# Changes to a minibinder against a stage 0 sporulation protein A homolog

The target is the stage 0 sporulation protein A homolog from Eubacteriales.

Target sequence: MRNIIIISKNDELKRQLTSILTCTGYPHIYSSYDCMKTLSLVYRLNPKLIIIDMELPSIIFNDLLKLFSQPMKKIMLFIAPHSDVDANILILIKKGYSHFVIHPITEQLLINQVKEIMDQDNS

Starting binder sequence: MISPETMAAFDALLAFAREHGKSSPEDEARFVELARAFQRAWKRDFGVPIPVTLDQVEELVADDQ

The two are predicted to dock like this:
Amino acid sequence: MRNIIIISKNDELKRQLTSILTCTGYPHIYSSYDCMKTLSLVYRLNPKLIIIDMELPSIIFNDLLKLFSQPMKKIMLFIAPHSDVDANILILIKKGYSHFVIHPITEQLLINQVKEIMDQDNS
Amino acid sequence: MISPETMAAFDALLAFAREHGKSSPEDEARFVELARAFQRAWKRDFGVPIPVTLDQVEELVADDQ
């Protein structure tokens, strides 16, 4: 089961991502913006992809990052606003995160990153 | 995904900042050159600019403490 968790408070972004992912063949999509719900989903679903909206409030965003172990960094994809590419992205690169999609989102850019992550054979 | 070239440029920028503080105009010029190399590689990877300042990089390496 290839479960995807989308972490965002932006309903329009969630609808856009869900539409693209479903049409591409990834129908098992769950959403959250809460640390406790996110932890519960990760535990129950063992997701293959976690998409995080970087426009989350910084307290929630930073708390969410503390939940994830080193192996989980390989399945995390960050959606970055064009105007907010600066300090948060540099911190994430230093912490070992390597998958980003920067607004404006195109279907091609999103799917390229998703397939790259989903094709990783990590156990 | 960040390309190996971009990651190498980022690592070089951080390594330089760790070894060189606010010292000389030559160190500042070298820092700017490394930052621009990273920014060029980033733009090749993602098609958009990434602003990088000396203060940001210094703060990143200070957090290693």

All structures and binding effects reported here come from computation, not from measurement.

## Candidate 1: V48Y

The V48Y change seems to hurt predicted binding badly. In the starting binder, which is the first working design, V48 sits in the loop after helix 2 and rests against target H82 and I102. With tyrosine there, the binder has no reliable modelled placement on the target. A ring this large may not fit where the compact valine does, and the change is dropped.

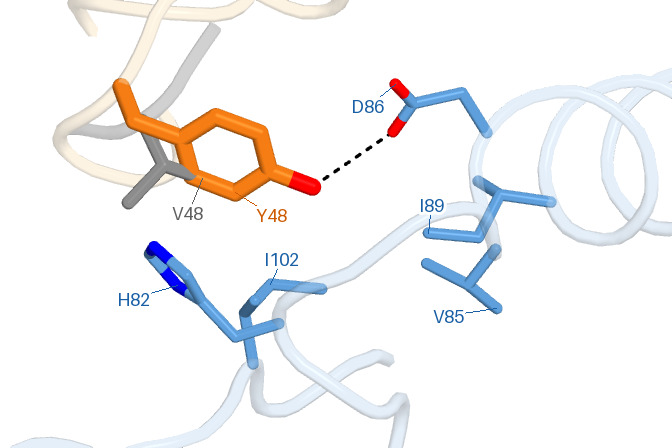
V48Y near target H82, V85, D86, I89 and I102, with the old side chain in gray, the new one in orange and target residues in blue. In every panel, a dashed line is a polar contact in that particular model; some don't hold up in repeat predictions, and the text doesn't count them.

## Candidate 2: V48F

In this binder, V48F sharply reduces predicted binding. Again, no credible complex emerges. Phenylalanine lacks the tyrosine hydroxyl, so the shared aromatic bulk is the likelier problem beside target H82 and I102. The working design keeps V48.

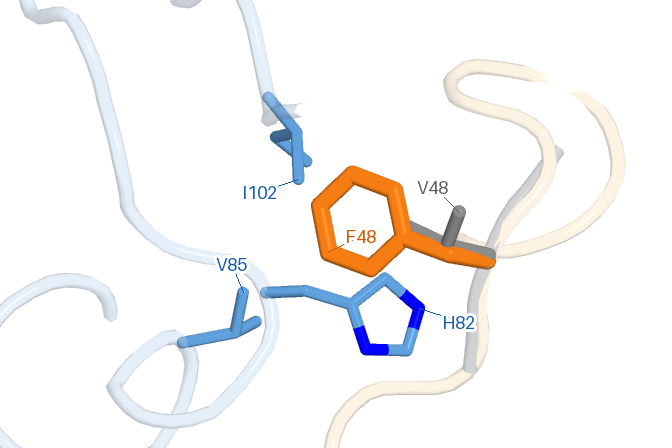
V48F, overlaid on the earlier design's pose, with target H82, V85 and I102.

## Candidate 3: M1K

Predicted binding with M1K improves. At the binder's N-terminus, methionine lies against target H99 and E116 and forms a backbone hydrogen bond to target Q113. Lysine keeps all of these, so the contacts alone do not explain the gain. Its long carbon chain can pack much as methionine does, and its positive charge may suit the acidic E116, although no salt bridge is modelled. M1K enters the working design.

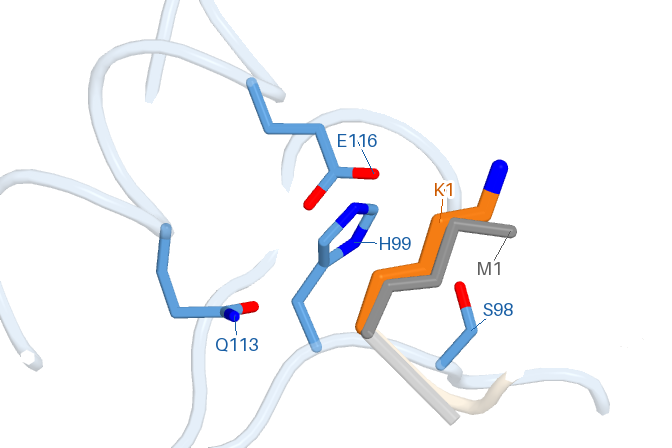
M1K with target S98, H99, Q113 and E116.

## Candidate 4: V48S+E59K

With V48S+E59K, predicted binding goes up. The small, polar serine stays against target I102 but gives up valine's contact with target H82. Binder position 59, in helix 3, has no persistent target contact as either glutamate or lysine. Elsewhere, binder K1 adds a backbone hydrogen bond to target E116, binder Q56 reaches target A87, and binder I2 leaves target F100.

Less bulk at position 48 would fit the results with aromatic residues, but the charge reversal could also matter, and the two effects cannot be separated. Both changes are carried forward.

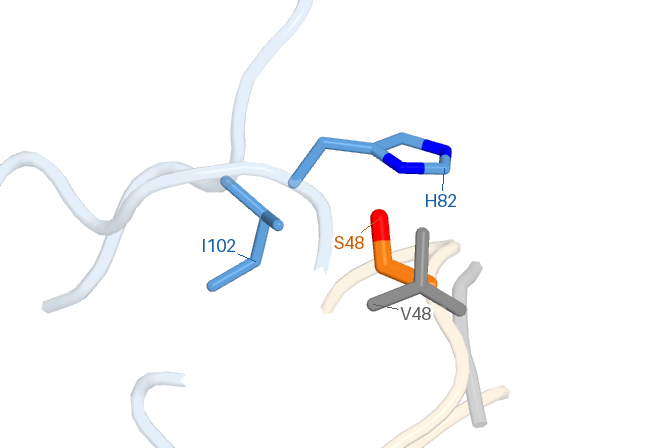
V48S with target H82 and I102.

## Candidate 5: D45R

The binder bearing D45R is predicted to fall far short of the working design. Binder D45, in helix 2, makes no lasting contact with the target, yet arginine there leaves the complex without a dependable pose. The contacts offer no explanation, though a longer, oppositely charged side chain might disturb the end of this helix. D45 stays.

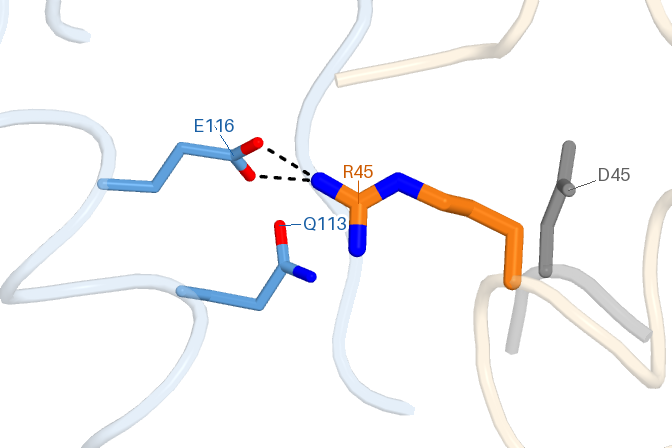
D45R with target Q113 and E116.

## Candidate 6: Q56L

The Q56L change seems to do considerable harm to modelled binding. Glutamine, in binder helix 3, lies against target A87 and L90, whereas leucine touches only A87. Although both partners are nonpolar, the more hydrophobic residue gains nothing. Glutamine's longer reach or polar amide may better suit this spot next to the acidic target D86. Q56 is retained.

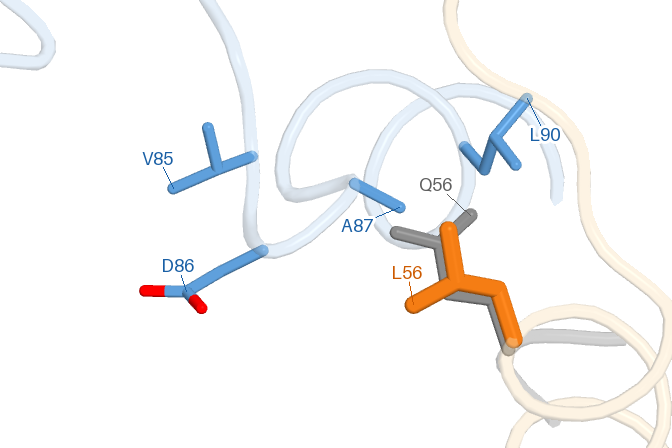
Q56L with target V85, D86, A87 and L90.

## Candidate 7: L60A

In this binder, L60A boosts predicted binding. Leucine in binder helix 3 presses against target L90, I91 and K94. Alanine keeps only the L90 contact and the backbone hydrogen bond to K94.

The surrounding interface also shifts. Binder I50 gains target I102, binder K59 meets target A87, and binder V61 forms a backbone hydrogen bond to target K94. Binder S48 and Q56 lose target I102 and L90, respectively, and the salt bridge from binder D64 to target K94 disappears. A smaller side chain plausibly lets helix 3 settle more favorably against the target helix, outweighing these losses. L60A joins the working design.

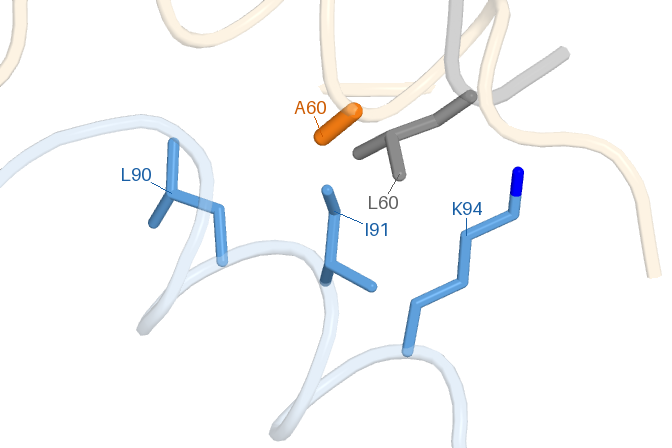
L60A with target L90, I91 and K94.

## Candidate 8: D45R

Predicted binding with D45R, now on the A60 background, worsens severely. Here binder D45 just grazes target Q113, and arginine once more yields no trustworthy placement. So slight a contact hardly accounts for the loss, but the repeat suggests that the effect does not depend on the residue at position 60. The change is set aside.

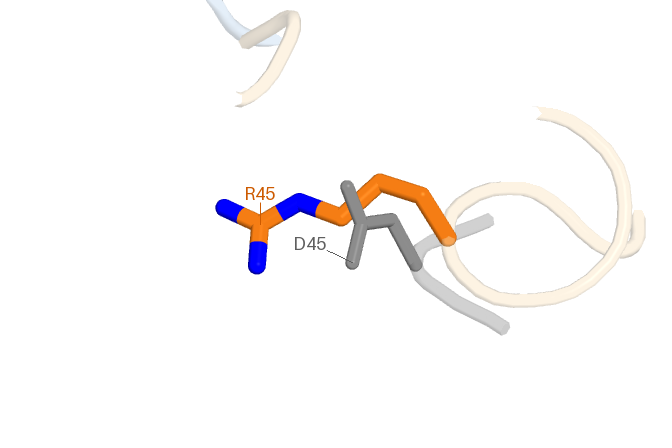
D45R, overlaid on the earlier design's pose, with no target residue close enough to be drawn.

## Candidate 9: R30E

With R30E, predicted binding stays essentially put. Neither arginine nor glutamate at this position in binder helix 2 engages the target consistently, which probably explains why the charge reversal is tolerated. A new contact between binder Q56 and target D84 brings no clear benefit. The working design keeps R30.

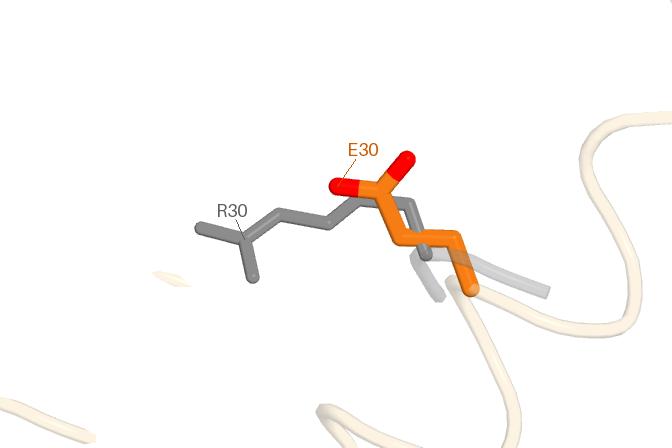
R30E, with no target residue near enough to be shown.

## Candidate 10: I50M

The binder bearing I50M is expected to underperform the working design by a wide margin. Binder I50, in the loop between helices 2 and 3, nestles against target V85 and I102. With methionine, no convincing binding mode is found. Both residues are hydrophobic, so shape probably matters: the branched isoleucine may fill this site and steady the loop better than a flexible, linear chain. I50 remains.

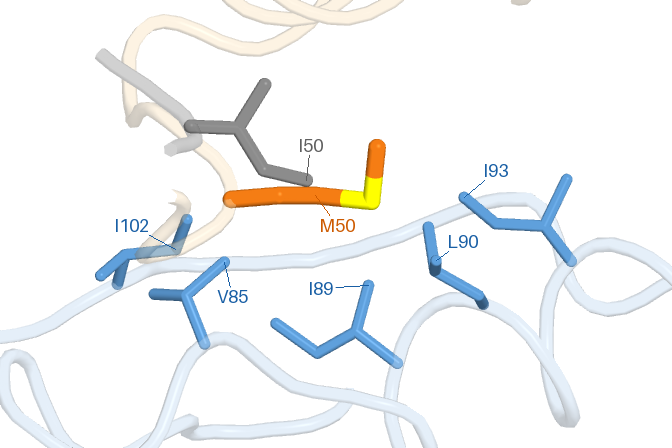
I50M, overlaid on the earlier design's pose, with target V85, I89, L90, I93 and I102.

## Candidate 11: W42Y

The W42Y change seems to be very damaging to predicted binding. From binder helix 2, tryptophan covers a hydrophobic patch formed by target I89, I93, F100 and I102. The tyrosine variant cannot be placed on the target with confidence. Tyrosine is still aromatic, but its hydroxyl may be costly to bury among these nonpolar side chains. The change is not adopted.

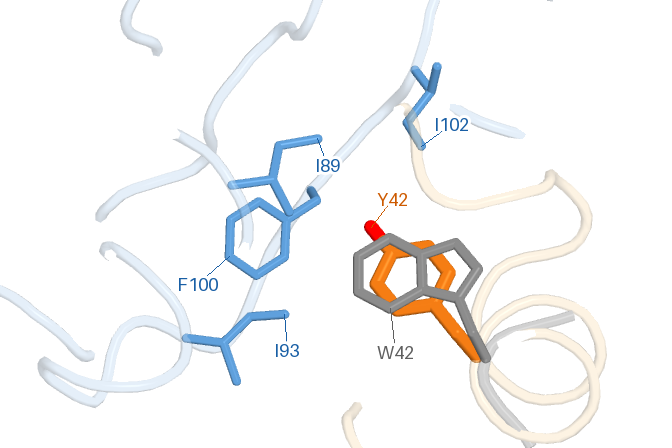
W42Y, overlaid on the earlier design's pose, with target I89, I93, F100 and I102.

## Candidate 12: A60I

In this binder, A60I greatly reduces computed binding. Isoleucine adds packing against target I91 and K94 to the L90 contact, and the salt bridge from binder D64 to target K94 returns. However, binder positions 60 and 61 both lose their backbone hydrogen bonds to K94, while binder K59 and D63 come away from target A87 and I91, respectively. As with leucine, extra bulk may keep helix 3 from seating well, and branching next to the backbone could add strain. A60 is kept.

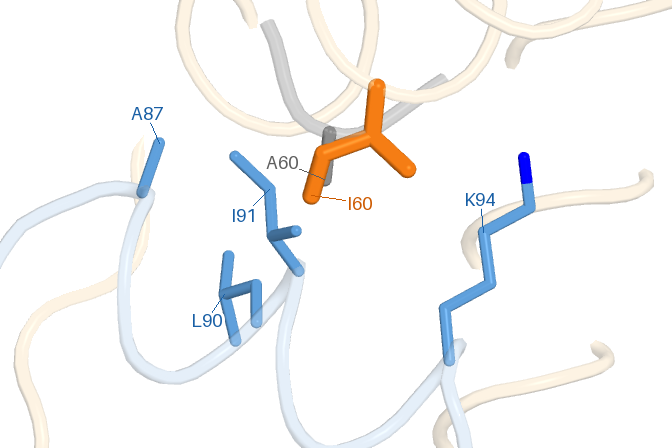
A60I with target A87, L90, I91 and K94.

## Candidate 13: W42F

Predicted binding with W42F holds roughly level. Phenylalanine preserves the contacts with target I89, I93 and I102 but no longer reaches target F100, and binder S48 regains target I102. A smaller ring thus appears sufficient, which points to the hydroxyl as the likely trouble with tyrosine. With no clear gain, the working design retains W42.

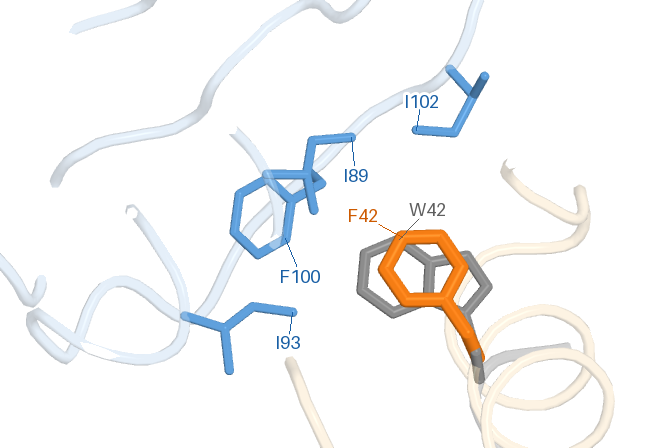
W42F with target I89, I93, F100 and I102.

## Candidate 14: K1M+A60L

With K1M+A60L, which restores two starting residues, predicted binding goes down steeply. Methionine makes the same contacts as lysine, touching target H99 and forming backbone hydrogen bonds to target Q113 and E116. Leucine recovers target I91 and K94, binder Q56 trades target D86 for L90, and the salt bridge from binder D64 re-forms. Binder I50 loses target I102, and binder K59 loses target A87.

The drop agrees with the earlier individual gains from M1K and L60A, though it cannot be divided between the two reversals. Neither is kept.

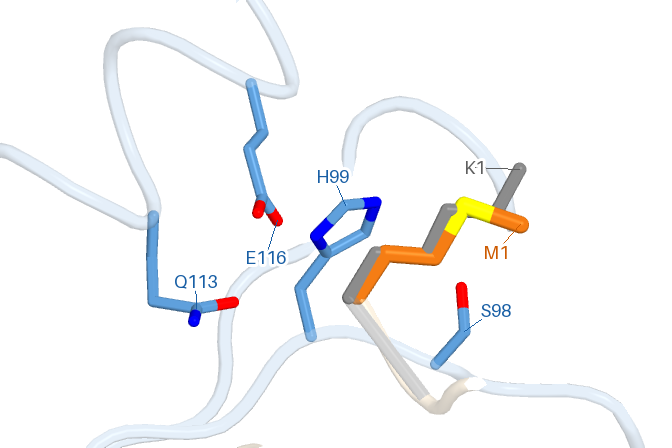
K1M with target S98, H99, Q113 and E116.

## Candidate 15: Q65W

The binder bearing Q65W is predicted to perform much like the working design. At the binder's C-terminus, glutamine touches only target K95, whereas tryptophan also spreads over target F61, L65, I91 and L92. Binder D63 gains a salt bridge to target K95 but loses its contact with target I91 and its backbone hydrogen bond to target K94. Binder Q56 exchanges packing against target D86 for a hydrogen bond to the backbone of target D84.

These gains and losses may cancel, or a probably mobile terminus may contribute little. Q65 stays.

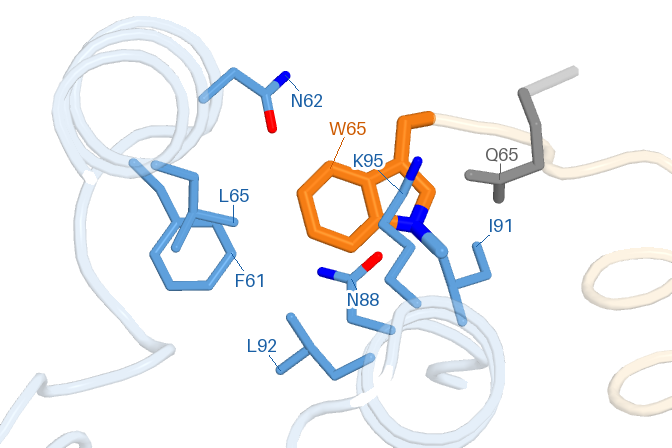
Q65W, with the old binder overlaid on the new pose, beside target F61, L65, I91, L92 and K95.

## Candidate 16: M7R+A60L

The M7R+A60L pair seems to hurt predicted binding. In binder helix 1, methionine's packing against target I93 gives way to hydrogen bonds from arginine to the backbone of target I93 and Y97. Leucine again adds target I91 and K94. Binder K1, S48 and Q56 pick up target E116, I102 and L90, respectively, but binder W42 and I50 both lose target I102, and binder F46 loses target Q113.

Leucine at position 60 has already compared poorly with alanine and could account for the decline, so the effect of M7R alone remains unknown. Both changes are discarded.

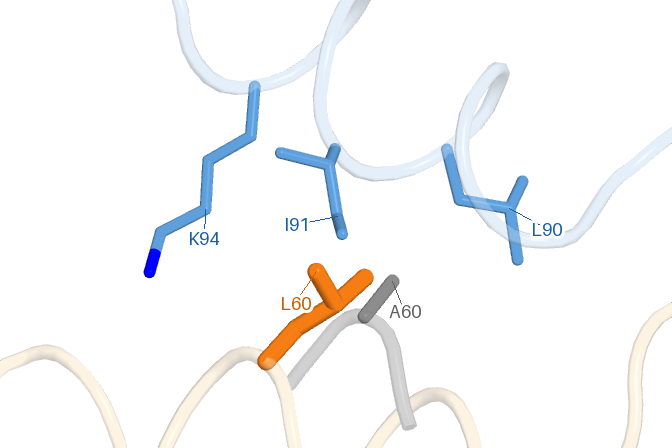
A60L with target L90, I91 and K94.

## Final design

The best design overall is candidate 7, which carries M1K+V48S+E59K+L60A. It is predicted to bind far better than the starting binder, and its interface is modelled with confidence.

Final binder sequence: KISPETMAAFDALLAFAREHGKSSPEDEARFVELARAFQRAWKRDFGSPIPVTLDQVEKAVADDQ

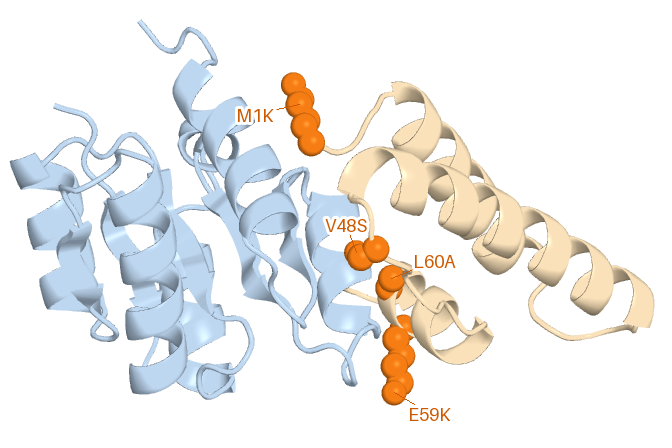
The final complex, with the target in pale blue, the binder in pale orange and side chains that differ from the start as orange spheres.

## What the predictions favor against this target

The predictions favor nonpolar coverage of target V85, I89, L90, I93, F100 and I102. Binder position 42 calls for tryptophan or phenylalanine, and position 50 for the branched isoleucine. Binder I2, M7, F10, F38 and F46 complete this surface, and I2 also pairs with the backbone of target S98, although none of these is changed on its own.

Around that core, lysine is preferred to methionine at binder position 1, near target H99, Q113 and E116. Along the target helix from A87 to K94, the binder does best with glutamine at 56 and a small alanine at 60, with backbone hydrogen bonds from positions 60, 61 and 63 to target K94. S48 and K59 are supported only as a pair, while R30E and Q65W make little predicted difference.

The changes to avoid in the binder are aromatic rings at 48, tyrosine at 42, arginine at 45, methionine at 50, leucine at 56, and leucine or isoleucine at 60. In these models, a well-fitting side chain tends to count for more than extra hydrophobic contact or an added salt bridge.